The target is a DUF1488 domain-containing protein from Rhizobium.

Target sequence: MSLKFVTAFLRSSGENAMIILEEAGCNQIAVVDKQALLDVASPPRADETRLQENIELFCDIVRAKHCVKDIASDGRIHISAGDVSKWKSDPGHRH

Starting nanobody binder, numbered sequentially: QLQLVESGGGLVQAGGSLRLSCTASGSTGNMGWFRQGPGKEREFVAVIKWDDSGTYYVDSVKGRFTISRDNAKNTLYLQMNSLKSEDTAVYYCAATRMTPEKVLRYWGKGTRVTVSS

Co-folded model of the target and the binder:
């Protein structure tokens, strides 16, 4: 059973984004750093439209990290530019 | 353009209660409450889904805050009980339009809550 998307928004600090997901009544919070937003598509942009256009990709990365328990000590899943780069370079990943 | 107007903020003693309201100018999808303390980043407080699939809270407010909505009035509420000084912030209402919009894109101007000890 995969995490279900609840909502997402930009945080005020440097255009990081937050994604809220849930599984079996429990919340999972993910944080998308600014560089991940800039790198996920061209041109570089870290706004709400960038987040909206790529939300499915970010959620897929969250689910993959959740599956292998790649969860930070604060209980959140962090998506870095490196995570985006690895995801996009894997020919097996689908939209 | 969807507009959101918050009300109900004010000064309250620690341990006290406040109820915030947010009225939307039209139909909304998901809605939520967020807050920004002095010199801090905007933080998630609570979200309610349009489709009755649930309510979601940041851990620091669970058991003290209750989010609810009245779709007939296009109004979102936040009942805040057992208030603490760390709850001091400007509280913002946020919303999506109806599906498929997923990102909370519409924001109110905020209402100030000050909790004094």
């Amino acid at each position: 059973m995969s995490l279900k998307f609840v909502t997402a928004f930009l945080r005020s600090s440097g255009e990081n984004a937050m994604i809220i997901l849930e599984e079996a009544g429990c919340n999972q919070i993910a944080v998308v750093d600014k560089q991940a937003l800039l790198d996920v598509a061209s041109p570089p942009r870290a706004d709400e439209t960038r987040l909206q256009e790529n939300i499915e990709l970010f959620c897929d990365i969250v689910r993959a990290k959740h599956c292998v328990k790649d969860i930070a000590s604060d209980g959140r899943i962090h998506i870095s530019a490196g995570d985006v780069s690895k995801w996009k370079s894997d020919p097996g990943h689908r939209h | 353009q969807l507009q959101l107007v918050e009300s109900g903020g004010g000064l309250v003693q620690a341990g006290g209660s406040l109820r915030l309201s947010c009225t939307a100018s039209g139909s909304t999808g998901n809605m939520g409450w967020f807050r920004q303390g002095p010199g801090k980043e905007r933080e998630f407080v609570a979200v309610i889904k349009w489709d009755d699939s649930g309510t979601y809270y940041v851990d620091s407010v669970k058991g003290r805050f209750t989010i609810s909505r009245d779709n007939a009035k296009n109004t979102l509420y936040l009942q805040m009980n057992s208030l603490k000084s760390e709850d001091t912030a400007v509280y913002y209402c946020a919303a999506t339009r109806m599906t498929p919009e997923k990102v909370l894109r519409y924001w109110g101007k905020g209402t100030r809550v000050t909790v004094s000890s």

All structures and effects on binding here are computed predictions, not measurements.

## Variant 1: Lys49Arg

For Lys49Arg in the binder, the predicted call is no real difference. Lysine hydrogen-bonds to the backbone of target Phe5, whereas arginine loses that bond and sits near the like charge of target Lys4, apparently at little cost. The starting design remains the running best.

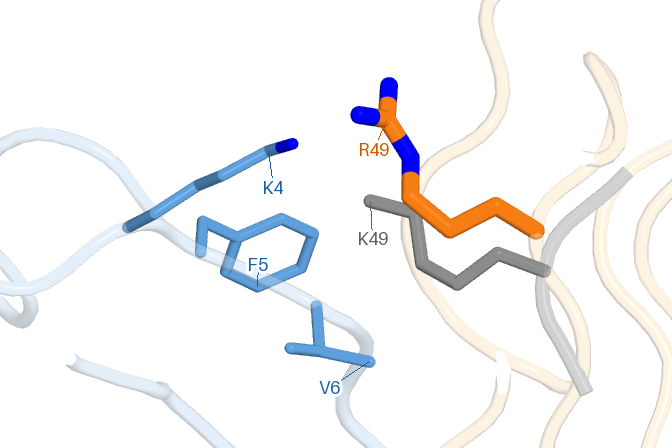
Lys49Arg, with the old side chain gray, the new one orange, and target Lys4, Phe5 and Val6 blue. Each close-up shows one of several predicted models, with close polar atoms joined by dashes; the text follows the consensus of the predictions, so the two can differ.

## Variant 2: Lys102Leu

The change is Lys102Leu, and the computed verdict is roughly neutral for binding. Leucine keeps the packing against target Phe5 and the backbone hydrogen bond to target Gln52, and adds packing on the latter. Lysine's charge seems dispensable, but the substitution is not kept.

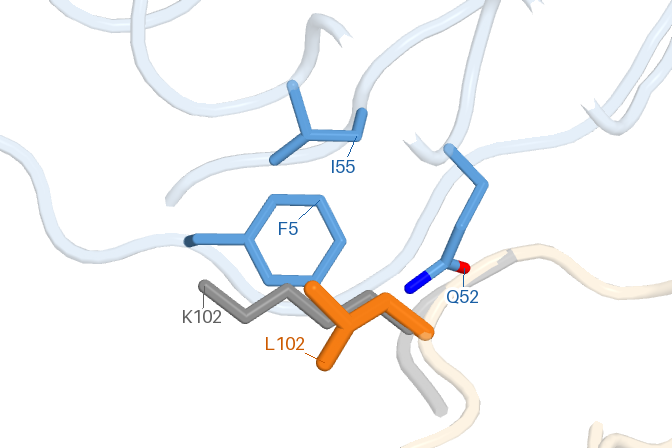
Lys102Leu beside target Phe5, Gln52 and Ile55.

## Variant 3: Lys49Trp

If the binder acquires Lys49Trp, the complex is expected to be far less stable. Lysine bonds to the backbone of target Phe5; with tryptophan, the binder cannot be placed reliably. Since arginine is tolerated, this site may need a flexible, polar side chain.

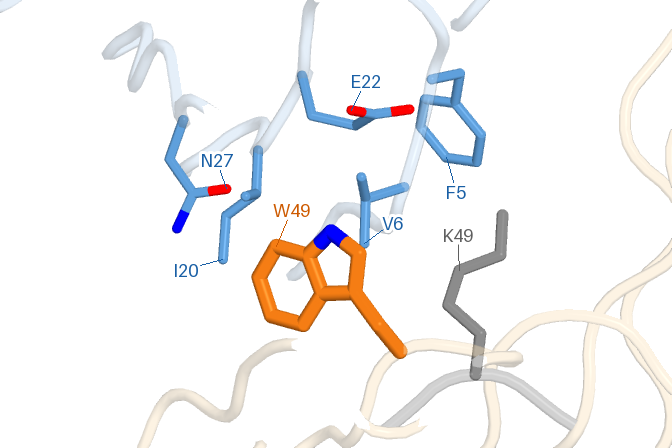
Lys49Trp with target Phe5, Val6, Ile20, Glu22 and Asn27.

## Variant 4: Leu104His

Under Leu104His, predicted binding is worse. Leucine rests against target Thr7 and pairs its backbone with that of target Ala8, while histidine holds no lasting contact. The binder shifts, gaining some hydrogen bonds but losing contacts made by its Val47 and Lys102. A polar ring may suit this spot poorly.

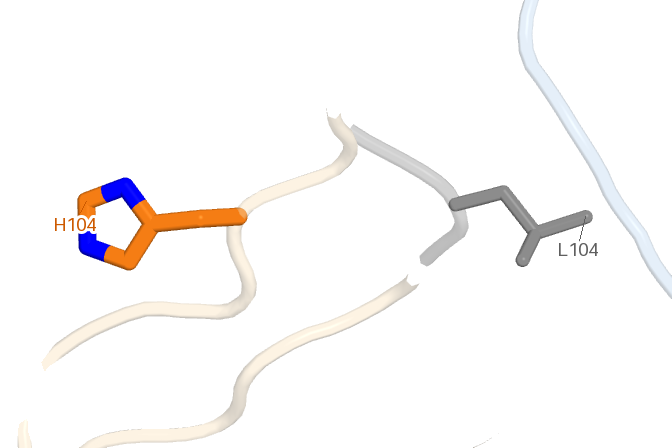
Leu104His, with the old binder laid onto the new pose.

## Variant 5: Arg105Tyr

Arg105Tyr is predicted to weaken binding greatly. Arginine lies against target Glu48 and hydrogen-bonds to target Thr49, and the variant has no dependable binding mode. Removing a positive charge beside an acidic residue is a plausible cause.

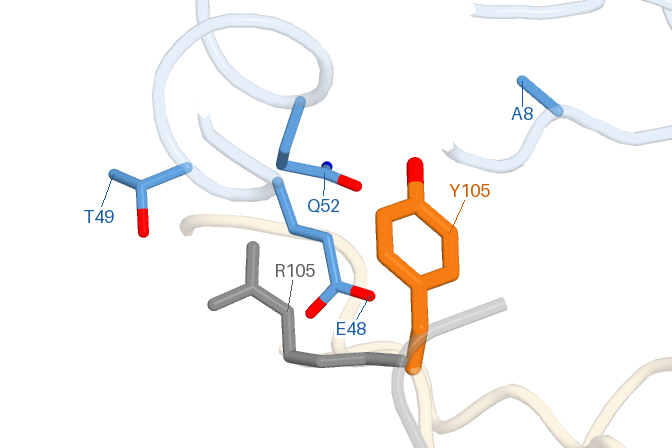
Arg105Tyr laid onto the earlier pose, with target Ala8, Glu48, Thr49 and Gln52.

## Variant 6: Arg105Lys

Arg105Lys leaves the nanobody about as good a binder in the prediction. Lysine only grazes target Glu48 and drops the bond to target Thr49, suggesting that charge matters more than these exact contacts. The running best is unchanged.

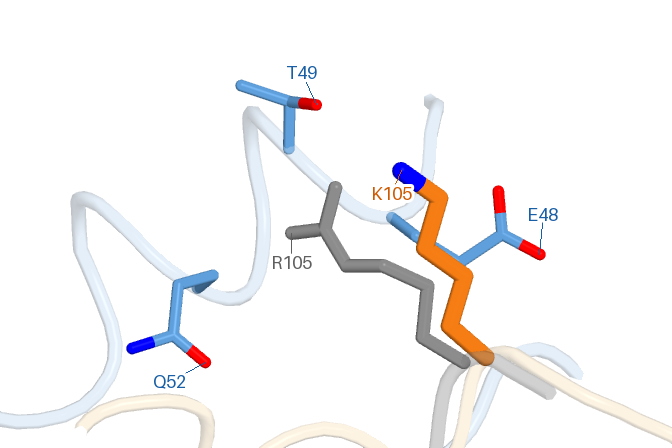
Arg105Lys near target Glu48, Thr49 and Gln52.

## Variant 7: Val47Ser

For Val47Ser, the computed call is far worse. Valine sits against target Thr7, and with serine the binder's placement becomes uncertain. The smaller, polar side chain probably removes nonpolar support from this face of the binder.

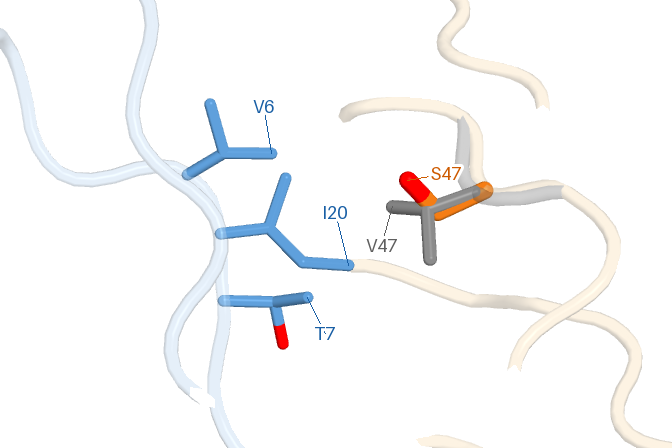
Val47Ser laid onto the earlier pose, with target Val6, Thr7 and Ile20.

## Variant 8: Leu104Asn

The change is Leu104Asn, and the predicted verdict is destabilizing for binding. Leucine's contacts with target Thr7 and Ala8 vanish and the pose moves. Binder Asp59 reaches target Cys26 and Asn27, but binder Val47 and Lys102 lose their partners. As with histidine, polarity here seems unwelcome.

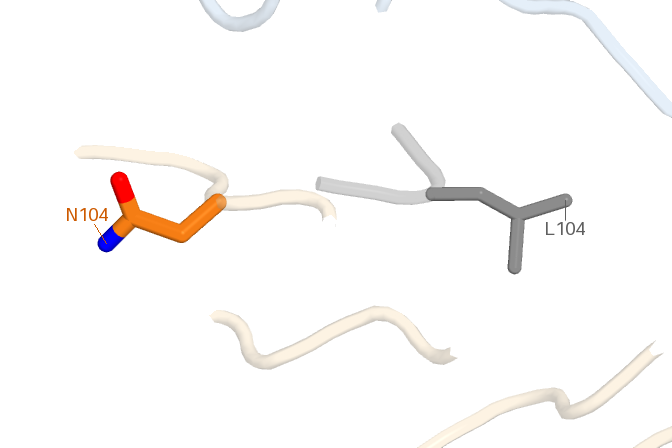
Leu104Asn, with the old binder laid onto the new pose.

## Variant 9: Lys102Glu

If the binder acquires Lys102Glu, the complex is expected to be more stable. Glutamate keeps lysine's contacts with target Phe5 and Gln52. The new hydrogen bonds lie elsewhere, from binder Lys49 to the backbone of target Val6 and from the backbone of binder Asp59 to target Asn27. Because leucine is neutral in effect, negative charge may help indirectly. This variant becomes the running best.

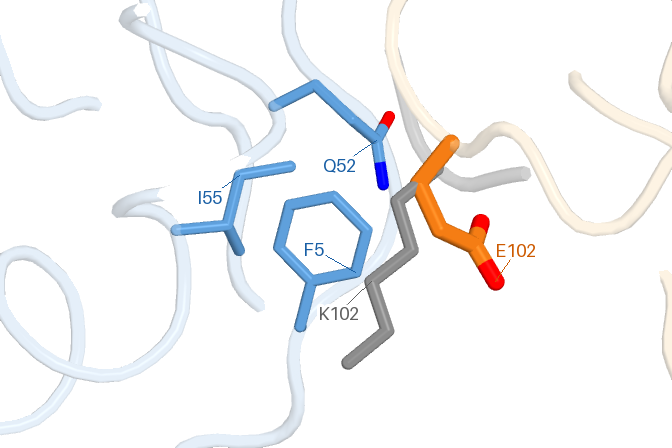
Lys102Glu beside target Phe5, Gln52 and Ile55.

## Variant 10: Val103Ser

Under Val103Ser, modelled binding is far worse. Valine nestles among target Ala8, Glu48, Leu51, Gln52 and Ile55, whereas the serine variant yields no trustworthy pose. This largely hydrophobic pocket likely needs nonpolar bulk and offers a hydroxyl little in exchange for leaving water.

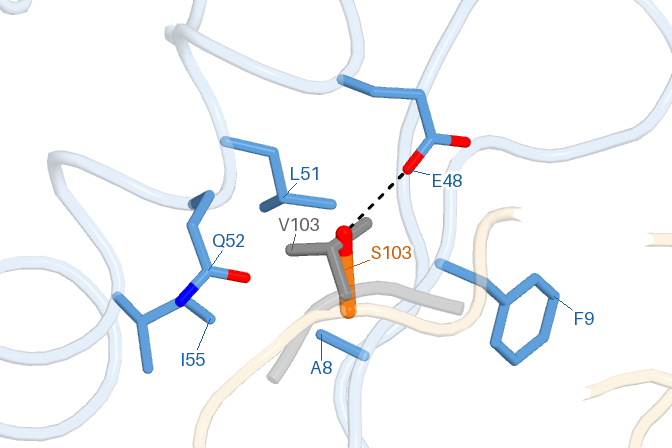
Val103Ser among target Ala8, Phe9, Glu48, Leu51, Gln52 and Ile55.

## Variant 11: Thr96Ser

Thr96Ser is predicted to strengthen binding. Neither side chain touches the target consistently, so the contacts do not explain the gain. The substitution joins Lys102Glu in the running best.

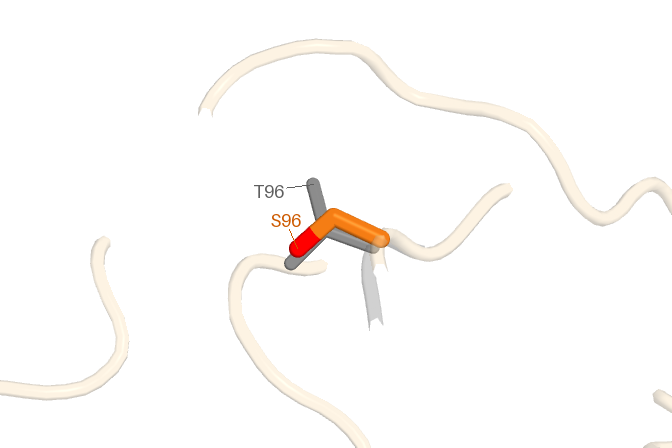
Close-up of Thr96Ser in the binder.

## Variant 12: Glu101Gln

Glu101Gln leaves the nanobody a much weaker binder by prediction. Glutamate merely brushes target Gln52, while glutamine meets target Phe5 and forms hydrogen bonds with target Gln52 and Glu56. However, the binder repositions, and among the contacts it trades away are links to target Lys4, Val6 and Arg76. More local contacts need not mean a better interface.

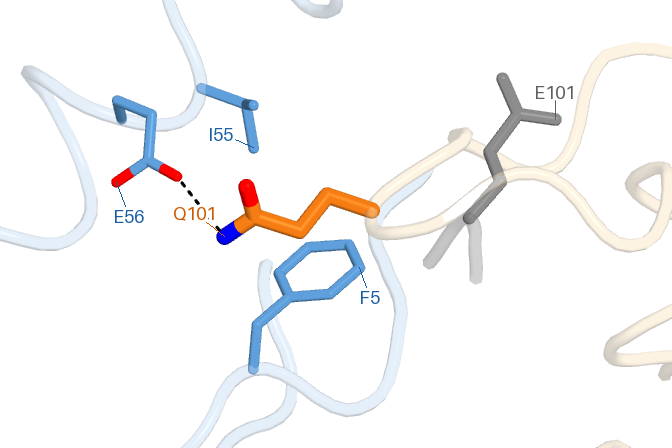
Glu101Gln, with the old binder laid onto the new pose, near target Phe5, Ile55 and Glu56.

## Variant 13: Arg105Leu

For Arg105Leu, the predicted call is far worse. Leucine lies against target Glu48 just as arginine does, so packing alone appears insufficient. With lysine tolerated and tyrosine not, positive charge is the likely requirement.

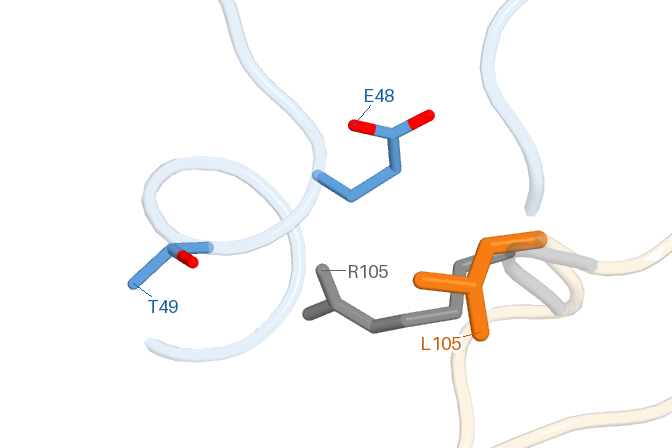
Arg105Leu beside target Glu48 and Thr49.

## Variant 14: Tyr56Trp

The change is Tyr56Trp, and the computed verdict is about neutral. Both rings cover target Val6. Tryptophan gives up the hydrogen bond and packing with target Lys4, and hydrogen-bonds to target Glu22 instead of resting on it. The exchange seems even, and the running best keeps tyrosine.

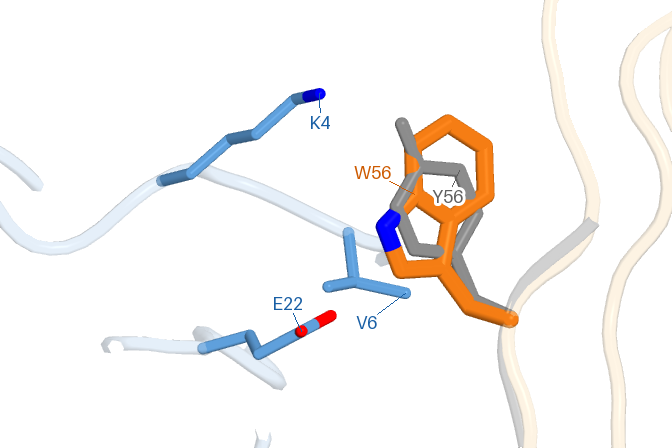
Tyr56Trp with target Lys4, Val6 and Glu22.

## Variant 15: Leu104Pro

If the binder acquires Leu104Pro, the complex is expected to be more stable. Leucine's backbone bond to target Ala8 gives way to proline packing against target Phe9, which binder Trp107 no longer touches. Binder Glu41 swaps salt bridges with target Arg11 and Arg76 for hydrogen bonds to target Ser12 and Ser13, and binder Gln36 also bonds to target Ser12. Unlike histidine and asparagine, proline is nonpolar, and its ring may also steady the loop. It is carried into the running best.

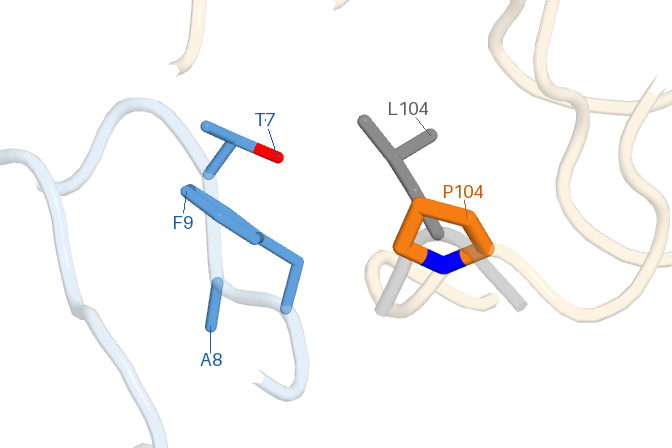
Leu104Pro beside target Thr7, Ala8 and Phe9.

## Variant 16: Glu101Arg

Under Glu101Arg, predicted binding is worse. Both residues lean on target Gln52, but binder Pro104 loses its packing on target Phe9. At target Glu48, packing from binder Arg105 disappears and a hydrogen bond from binder Trp107 appears. Together with the glutamine result, this suggests that negative charge at 101 helps position the loop.

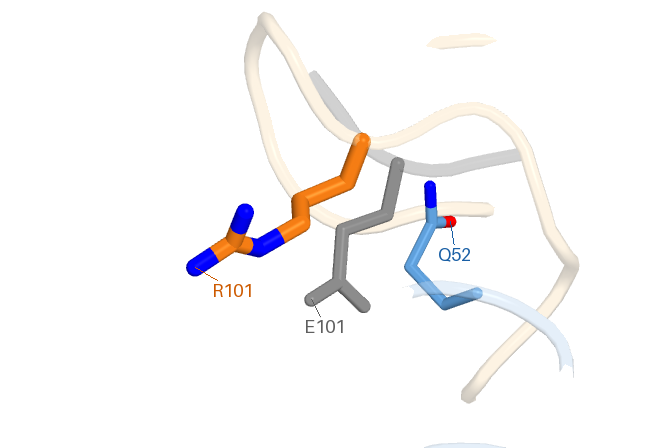
Glu101Arg next to target Gln52.

## The overall best design

The best design carries Thr96Ser, Lys102Glu and Leu104Pro. It is predicted to bind far better than the start, with a confidently modelled interface.

Final sequence: QLQLVESGGGLVQAGGSLRLSCTASGSTGNMGWFRQGPGKEREFVAVIKWDDSGTYYVDSVKGRFTISRDNAKNTLYLQMNSLKSEDTAVYYCAASRMTPEEVPRYWGKGTRVTVSS

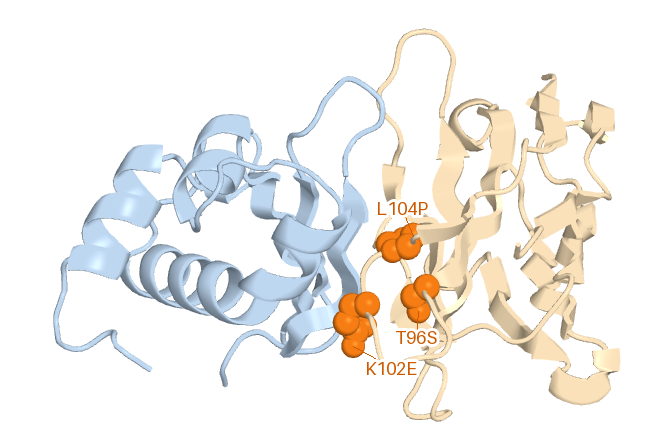
The final complex, with the target pale blue, the binder pale orange and the substituted side chains as orange spheres.

## What this target wants

The predictions favor a binder anchored by its loop at 101 to 105. Hydrophobic Val103 fills the pocket around target Ala8 and Leu51, Pro104 meets target Phe9, and arginine or lysine at 105 faces target Glu48. Glutamate is preferred at binder positions 101 and 102, and serine at 96, although direct contacts do not establish why.

The binder's framework supplies a second surface, with its Phe34 and Phe44 against target Phe9. On this side, the predictions favor nonpolar valine at 47, flexible lysine or arginine at 49, and an aromatic ring able to hydrogen-bond at 56.

They disfavor serine at binder positions 47 and 103, tryptophan at 49, histidine or asparagine at 104, and loss of either the negative charge at 101 or the positive charge at 105.